Engineer: The target is a bacterial tyrosine specific protein phosphatases domain-containing protein: MWTWSLNWGEITPYIVVGSCPMTPGDIIRIREETGVSALFSLQHDECLAYWKIDAKAMCHAAKKLKLATMRCPIRDFDVPDMRRNLPRAISTLAHLLRSGHRTYVHCTAGLGRSPLTVLGYLILMENVHKDEAIRLILRGRPDAVPAWEALYGACDDLENLYREDISMRAYELYETGVNQDPLMDWTKAKFAVFKKELIKYVVDQTV

The starting nanobody, numbered sequentially rather than by an antibody scheme, is: DVQLQASGGGSVQAGGSLRLSCVASQNIFRRYQVGWYRQVPGSQRERVALIVHDVLIYAGSVEGRFTISRDNAKNSIYLQMNNLKPEDSAVYYCRAARSSSYWGQGTQVTVSS

Predicted structure:
Amino acid sequence: MWTWSLNWGEITPYIVVGSCPMTPGDIIRIREETGVSALFSLQHDECLAYWKIDAKAMCHAAKKLKLATMRCPIRDFDVPDMRRNLPRAISTLAHLLRSGHRTYVHCTAGLGRSPLTVLGYLILMENVHKDEAIRLILRGRPDAVPAWEALYGACDDLENLYREDISMRAYELYETGVNQDPLMDWTKAKFAVFKKELIKYVVDQTV
Amino acid sequence: DVQLQASGGGSVQAGGSLRLSCVASQNIFRRYQVGWYRQVPGSQRERVALIVHDVLIYAGSVEGRFTISRDNAKNSIYLQMNNLKPEDSAVYYCRAARSSSYWGQGTQVTVSS
């Protein structure tokens, strides 16, 4: 039986991944011991209800400590929901990091949804090769088990959504002749378009 | 119910080789994060080698000497251990993880000087 404990691991100088805070005291401890300036929660309301976490008290505690807070709820153990929400989660993380925050990224245990989000961020926004990205994650969170199928599915969804832009950029690369490989031209164009579109994804998702 | 059975341990002189096998009772290894861990009495279980999707991850102490592989047709994963050292002596456990984890019961590796 899994038992909650507050624990975390540093992935990069600006990204910490960990288990959820359960109380305002846990938020204080996270700030004091990790030095983060932002909290990014992937917990779904169903997780908050199950663990009896008072979301308003947590938000209030974070405000008193002048921590930036963002949420992108994703259902636990729900690969389709992970796939659907990954673009927004990656974009939200990118926004926090580009704003200069050292960010604590969490779900409930910090082993599934939050490592997956950081994996996607490193690959899509920082152009880190998948081998190195997972090595970085497993160095800080040795027990992480990110759902790779959700990431590849989200990439497929983004590719379909932006196919015209990718095609145009791939053709531009083809004209340079640098790669002499249409698949490499496509792949480079794809990730350039993903990064461009994900930077603005959260800004474009207003109420 | 999934069971993992680890085998292939034994006693060997330093510099020798062993091959560990882990067989699953069901066809799960294709879709799971799989690997080998080891434990010396009184210590925490440590990660030795993983297959994460198609990425192979090794502990620094075994890189270049150990090779993890997977045969999905045989529901098996393997650990080829070459140039064994006394500090490699431990009980070796296989693991398959997705939303939950399954562990093998372990196989003893003893490397003598």
């Amino acid at each position: 039986m899994w038992t909650w404990s507050l624990n975390w691991g540093e992935i990069t100088p600006y990204i910490v991944v960990g288990s959820c805070p359960m109380t305002p005291g846990d938020i204080i401890r996270i700030r004091e011991e990790t030095g983060v300036s932002a909290l990014f929660s992937l917990q779904h309301d169903e997780c908050l209800a199950y663990w009896k976490i008072d979301a308003k008290a947590m938000c209030h505690a974070a405000k008193k400590l002048k921590l930036a807070t963002m949420r992108c709820p994703i259902r636990d153990f729900d690969v389709p929901d992970m796939r659907r929400n990954l673009p927004r989660a990656i974009s939200t993380l990118a926004h926090l990091l580009r704003s200069g925050h050292r960010t604590y990224v969490h779900c409930t245990a910090g082993l599934g949804r939050s490592p997956l989000t950081v994996l996607g961020y490193l690959i899509l926004m920082e152009n880190v090769h998948k081998d190195e990205a997972i090595r970085l994650i497993l160095r800080g969170r040795p027990d992480a088990v990110p759902a790779w199928e959700a990431l590849y599915g989200a990439c497929d969804d983004l590719e379909n959504l932006y196919r015209e832009d990718i095609s145009m950029r791939a053709y531009e690369l083809y004209e340079t002749g640098v790669n002499q490989d249409p698949l490499m031209d496509w792949t480079k164009a794809k990730f350039a378009v993903f990064k461009k579109e994900l930077i603005k994804y959260v800004v474009d998702q207003t109420v | 119910d999934v069971q993992l059975q680890a085998s292939g341990g034994g006693s060997v002189q330093a510099g020798g080789s062993l091959r560990l096998s882990c067989v699953a009772s069901q066809n799960i290894f294709r879709r799971y994060q799989v690997g080998w861990y080891r434990q010396v009495p009184g210590s925490q279980r440590e990660r030795v080698a993983l297959i994460v999707h198609d990425v192979l991850i090794y502990a620094g102490s075994v890189e270049g000497r150990f090779t993890i592989s997977r045969d999905n047709a045989k529901n098996s994963i393997y650990l080829q251990m070459n140039n064994l050292k006394p500090e490699d002596s431990a009980v070796y456990y296989c693991r398959a993880a997705r939303s939950s984890s399954y562990w093998g019961q372990g196989t003893q590796v003893t490397v003598s000087s």

Analyst: All structures and binding effects here are computed, not measured.

Engineer: The first edit is V52I, in the binder's CDR2, where valine rests against the target's I134 and W148. What happens?

Analyst: It is predicted to weaken binding, so valine stays. The variant has no reliable placement on the target, perhaps because there is little room for an extra carbon.

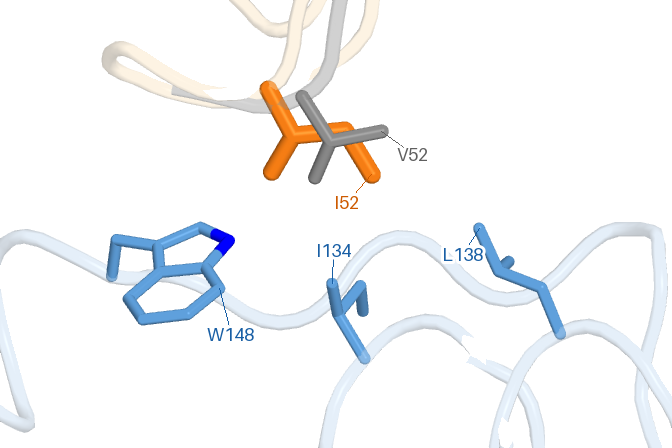
V52I near target I134, L138 and W148, with the old side chain gray, the new one orange and target residues blue. The close-ups each come from a single predicted structure, whose polar contacts are dashed; the description keeps to bonds found in a majority of the models.

Engineer: What about S99I in CDR3, where serine touches the target's F77?

Analyst: The design ranks about the same and is not kept. Isoleucine reaches target V79 as well as F77. Elsewhere, binder H53 meets target K130, while binder L56 loses a backbone hydrogen bond to target R135, so gains and losses may cancel.

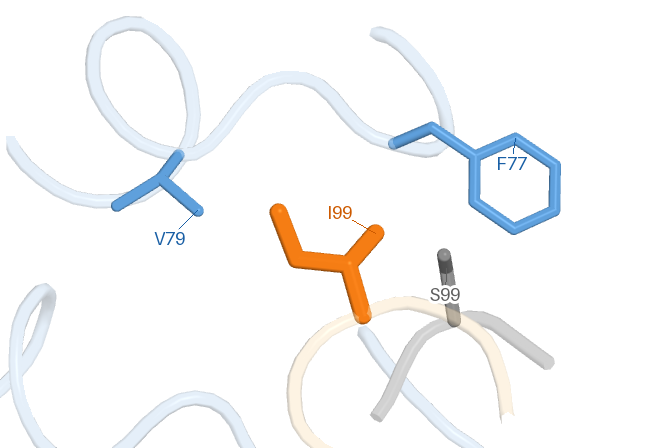
S99I beside target F77 and V79.

Engineer: Binder L50 only grazes the target's L138. How does L50F fare?

Analyst: It ranks far lower than the parent sequence, with no convincing bound arrangement. So faint a contact hardly explains that, though the ring may crowd its neighbors.

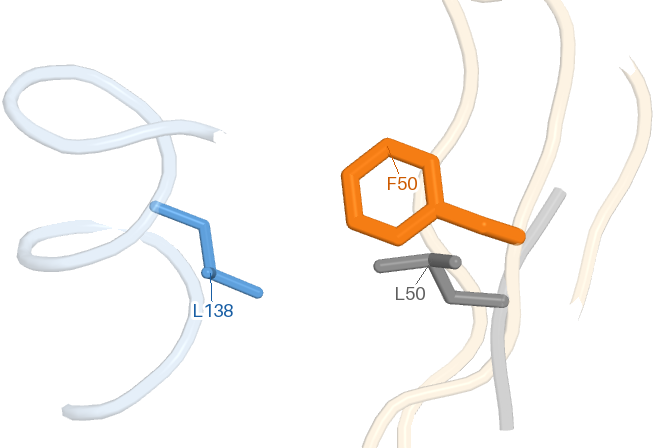
L50F near target L138.

Engineer: And R95V? This CDR3 arginine forms a salt bridge with the target's D143.

Analyst: That design is expected to be a much weaker binder, and its docking is uncertain. Short, neutral valine cannot replace the charge pair, which probably anchors CDR3 to this target loop.

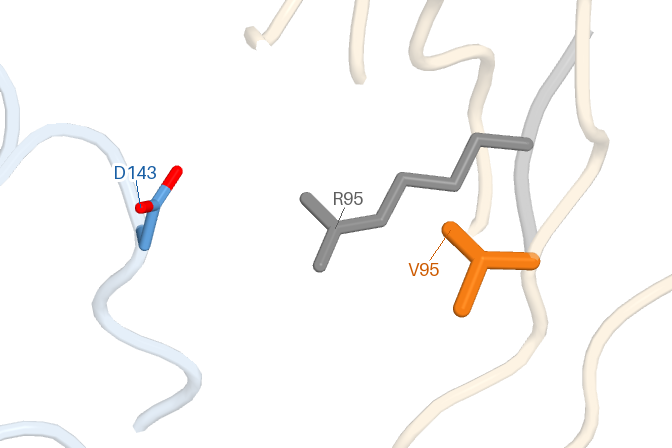
R95V facing target D143.

Engineer: Binder V55 lies against D131 and I134 on a target helix. What does V55F do?

Analyst: It ranks lower, leaving the parent sequence unchanged. No trustworthy complex emerges, and a phenyl ring may be too bulky against the helix.

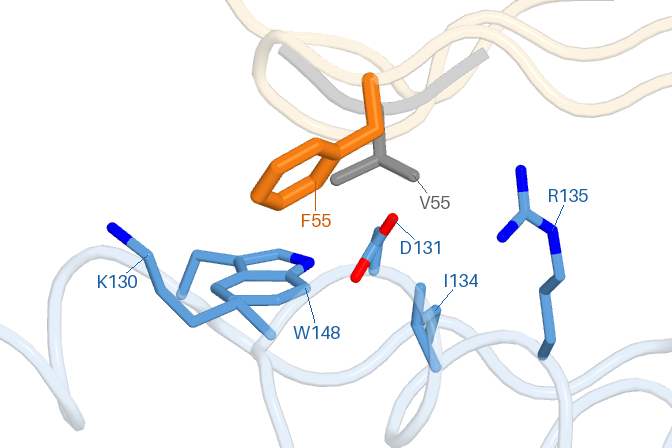
V55F among target K130, D131, I134, R135 and W148.

Engineer: Next is H53W. The histidine touches the target's W148 and Y152 and hydrogen bonds to that tyrosine.

Analyst: This is predicted to strengthen binding greatly, and the design becomes the parent sequence. Tryptophan gives up Y152 and lies against target K130, I134 and W148. Binder I57 also gains target L138, while binder V52 loses W148. The broader ring probably buries enough nonpolar surface to outweigh the hydrogen bond.

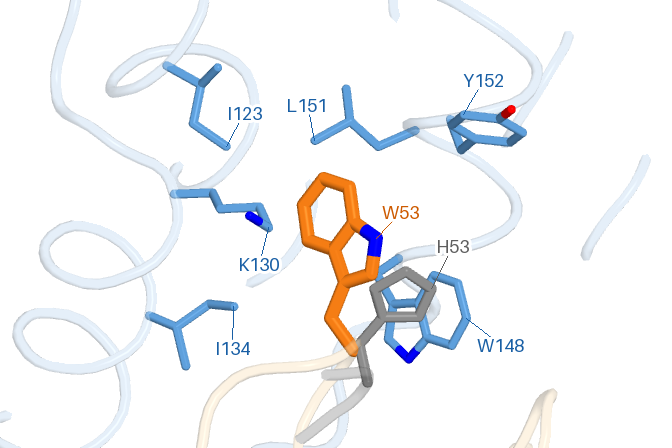
H53W with target residues including K130, I134, W148 and Y152.

Engineer: Binder V52 now touches just the target's I134. How about V52F?

Analyst: A much weaker binder is expected, with no dependable pose. As with isoleucine, the likely problem is extra bulk in a tight space.

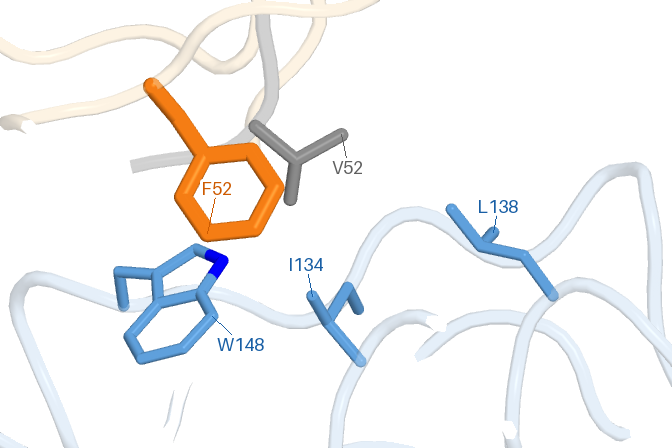
V52F near target I134, L138 and W148.

Engineer: What about V55K, replacing the valine against target D131 and I134?

Analyst: It ranks far lower and cannot be placed reliably. Lysine might in principle pair with D131, but its length, and the nearby positive charges of target K130 and R135, may count against it.

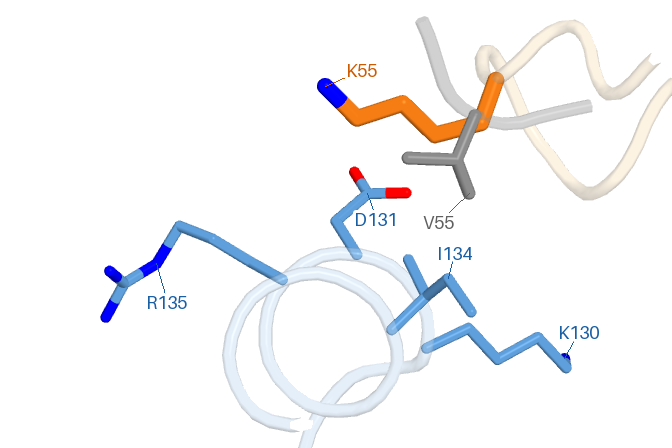
V55K beside target K130, D131, I134 and R135.

Engineer: That valine still meets target D131 and I134. What does V55F do with W53 in the binder?

Analyst: It is predicted to weaken binding sharply, again without a settled complex. Both replacements tried here suggest that the site suits a compact side chain.

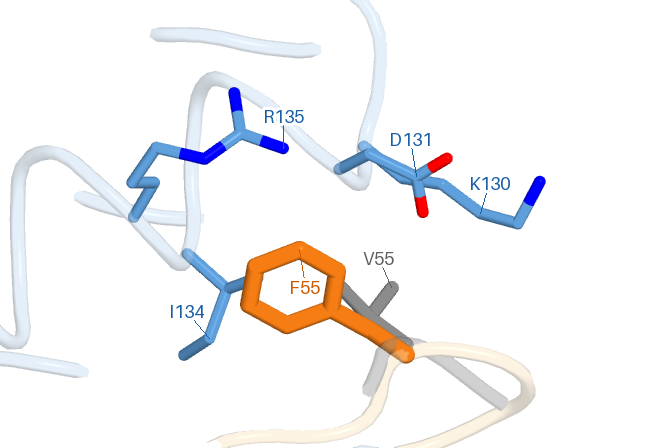
V55F in the W53 design, near target K130, D131, I134 and R135.

Engineer: And V52T, at the valine touching target I134?

Analyst: It ranks higher and joins H53W in the parent sequence. Threonine keeps I134 and hydrogen bonds to target W148. Binder W53 shifts from target K130 and I134 to E149 and Y152, and binder D54 is no longer close to the like-charged target D131. Unlike isoleucine or phenylalanine, threonine is about valine's size, so it probably adds a polar partner without crowding.

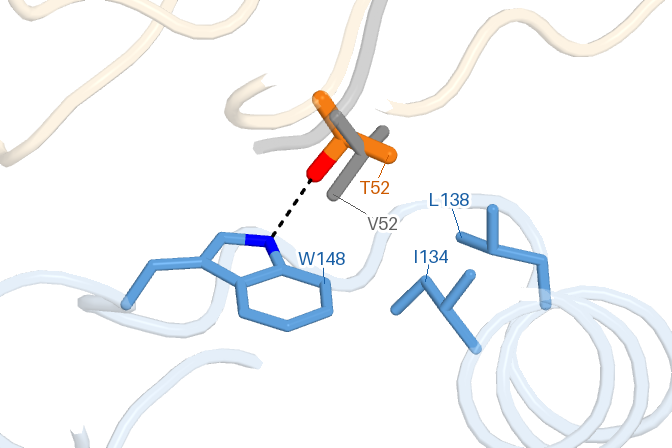
V52T near target I134, L138 and W148.

Engineer: Binder D54 makes a salt bridge with the target's K130. What follows from D54T?

Analyst: The design is expected to be a far weaker binder. Its placement is unclear, but losing the negative charge opposite the lysine is a plausible cause.

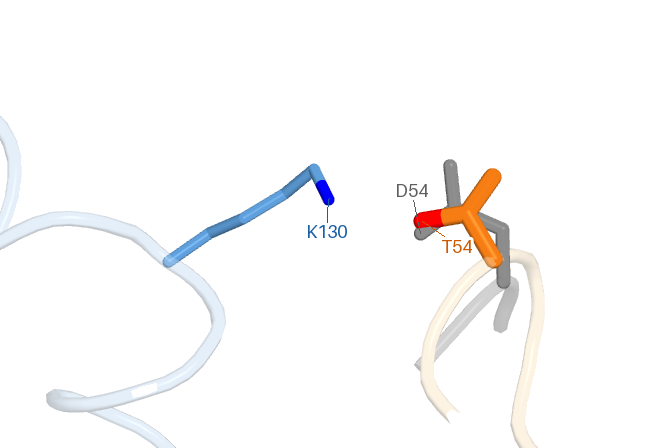
D54T laid onto the parent sequence's pose, beside target K130.

Engineer: In CDR1, R31 only brushes the target's E149. Does R31K matter?

Analyst: Predicted binding is essentially unchanged, and arginine stays. Lysine makes no lasting target contact, and there was probably little to lose.

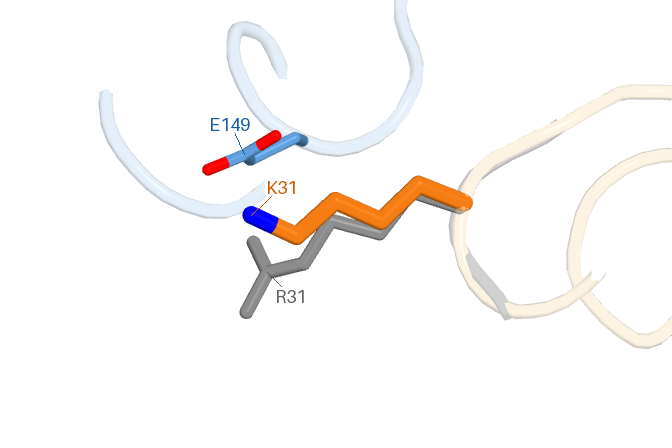
R31K near target E149.

Engineer: How about Q33Y? This glutamine hydrogen bonds to the backbone of target A144 and touches V145.

Analyst: It ranks much lower, with no credible binding mode. A rigid tyrosine probably cannot reproduce the slender amide's fit against that loop.

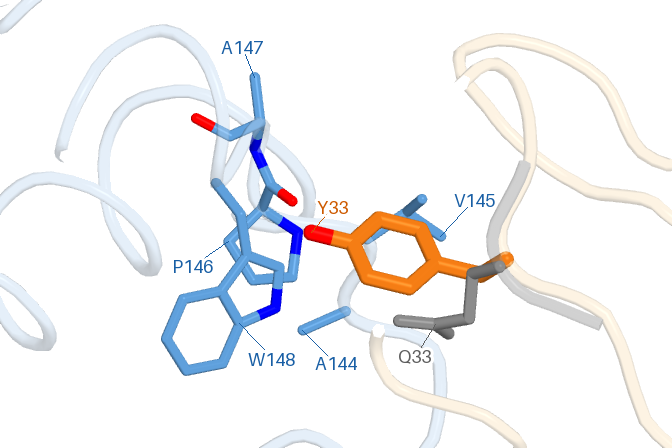
Q33Y laid onto the parent sequence's pose, along target A144 to W148.

Engineer: And D54Y, replacing the aspartate paired with target K130?

Analyst: This is predicted to weaken binding greatly, and the complex is poorly defined. Small and large neutral replacements both fare badly, which points to the charge.

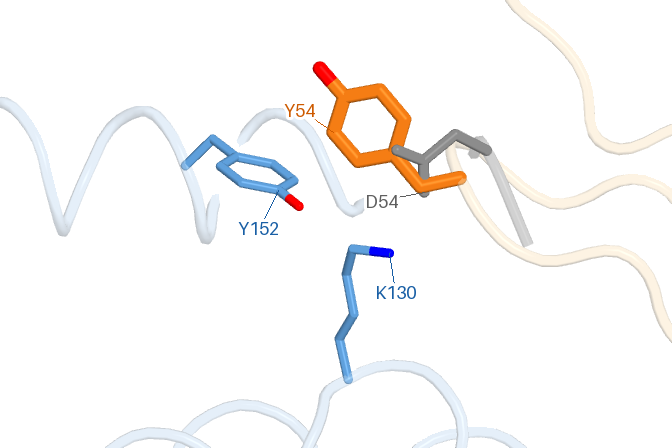
D54Y laid onto the parent sequence's pose, near target K130 and Y152.

Engineer: Binder L56 has only a glancing contact with target R135. What does L56F do?

Analyst: It ranks level with the parent sequence and is not carried forward. Phenylalanine likewise just skims R135, so this side chain seems peripheral.

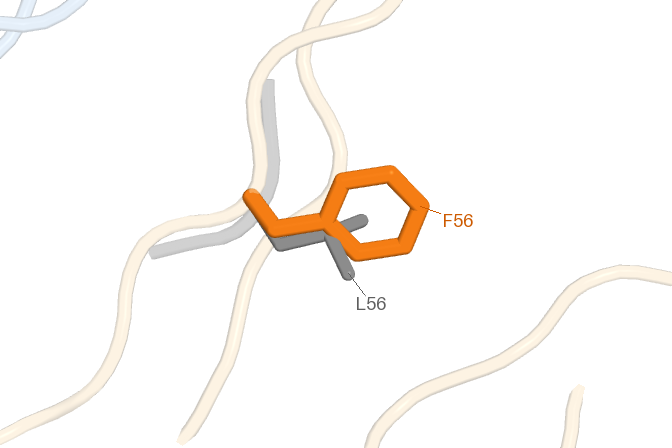
L56F, with no target residue close enough to draw.

Engineer: What about S99F, at the serine touching target F77?

Analyst: It is expected to be a stronger binder, and the edit is kept. Phenylalanine meets target F77 and V79, while binder R31 settles against target E149. Isoleucine reached the same pair without benefit, so an aromatic ring may suit F77 better, although the parent sequences differed.

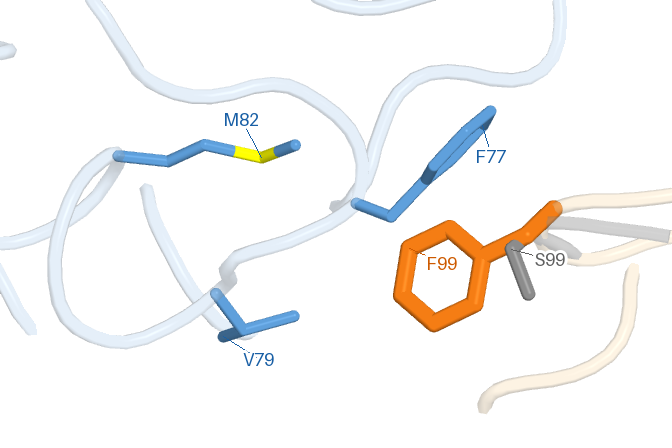
S99F beside target F77, V79 and M82.

Engineer: Which design is best overall?

Analyst: H53W+V52T+S99F, which ranks far higher than the start and has a confidently predicted interface: DVQLQASGGGSVQAGGSLRLSCVASQNIFRRYQVGWYRQVPGSQRERVALITWDVLIYAGSVEGRFTISRDNAKNSIYLQMNNLKPEDSAVYYCRAARFSSYWGQGTQVTVSS

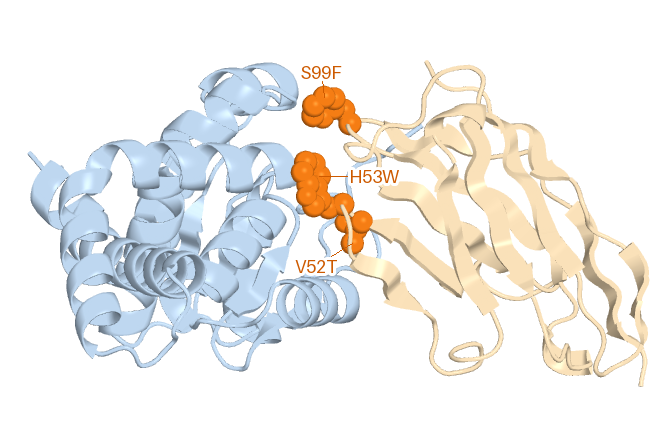
The final complex, with the target pale blue, the binder pale orange and the side chains changed by H53W+V52T+S99F as orange spheres.

Engineer: So what does this target want from a binder?

Analyst: The predictions favor a closely fitted CDR2 against the target's helices. Binder position 53 suits a broad aromatic against W148, E149 and Y152. Position 52 suits a small side chain that touches I134 and hydrogen bonds to W148, and 55 a compact nonpolar one against D131 and I134. In CDR3, an aromatic at 99 covers target F77 and V79.

They also favor keeping the polar anchors: binder D54 with target K130, binder R95 with target D143, and binder Q33 with the backbone of target A144. The edits to avoid are those that neutralize either salt bridge or add bulk at binder positions 33, 50, 52 or 55.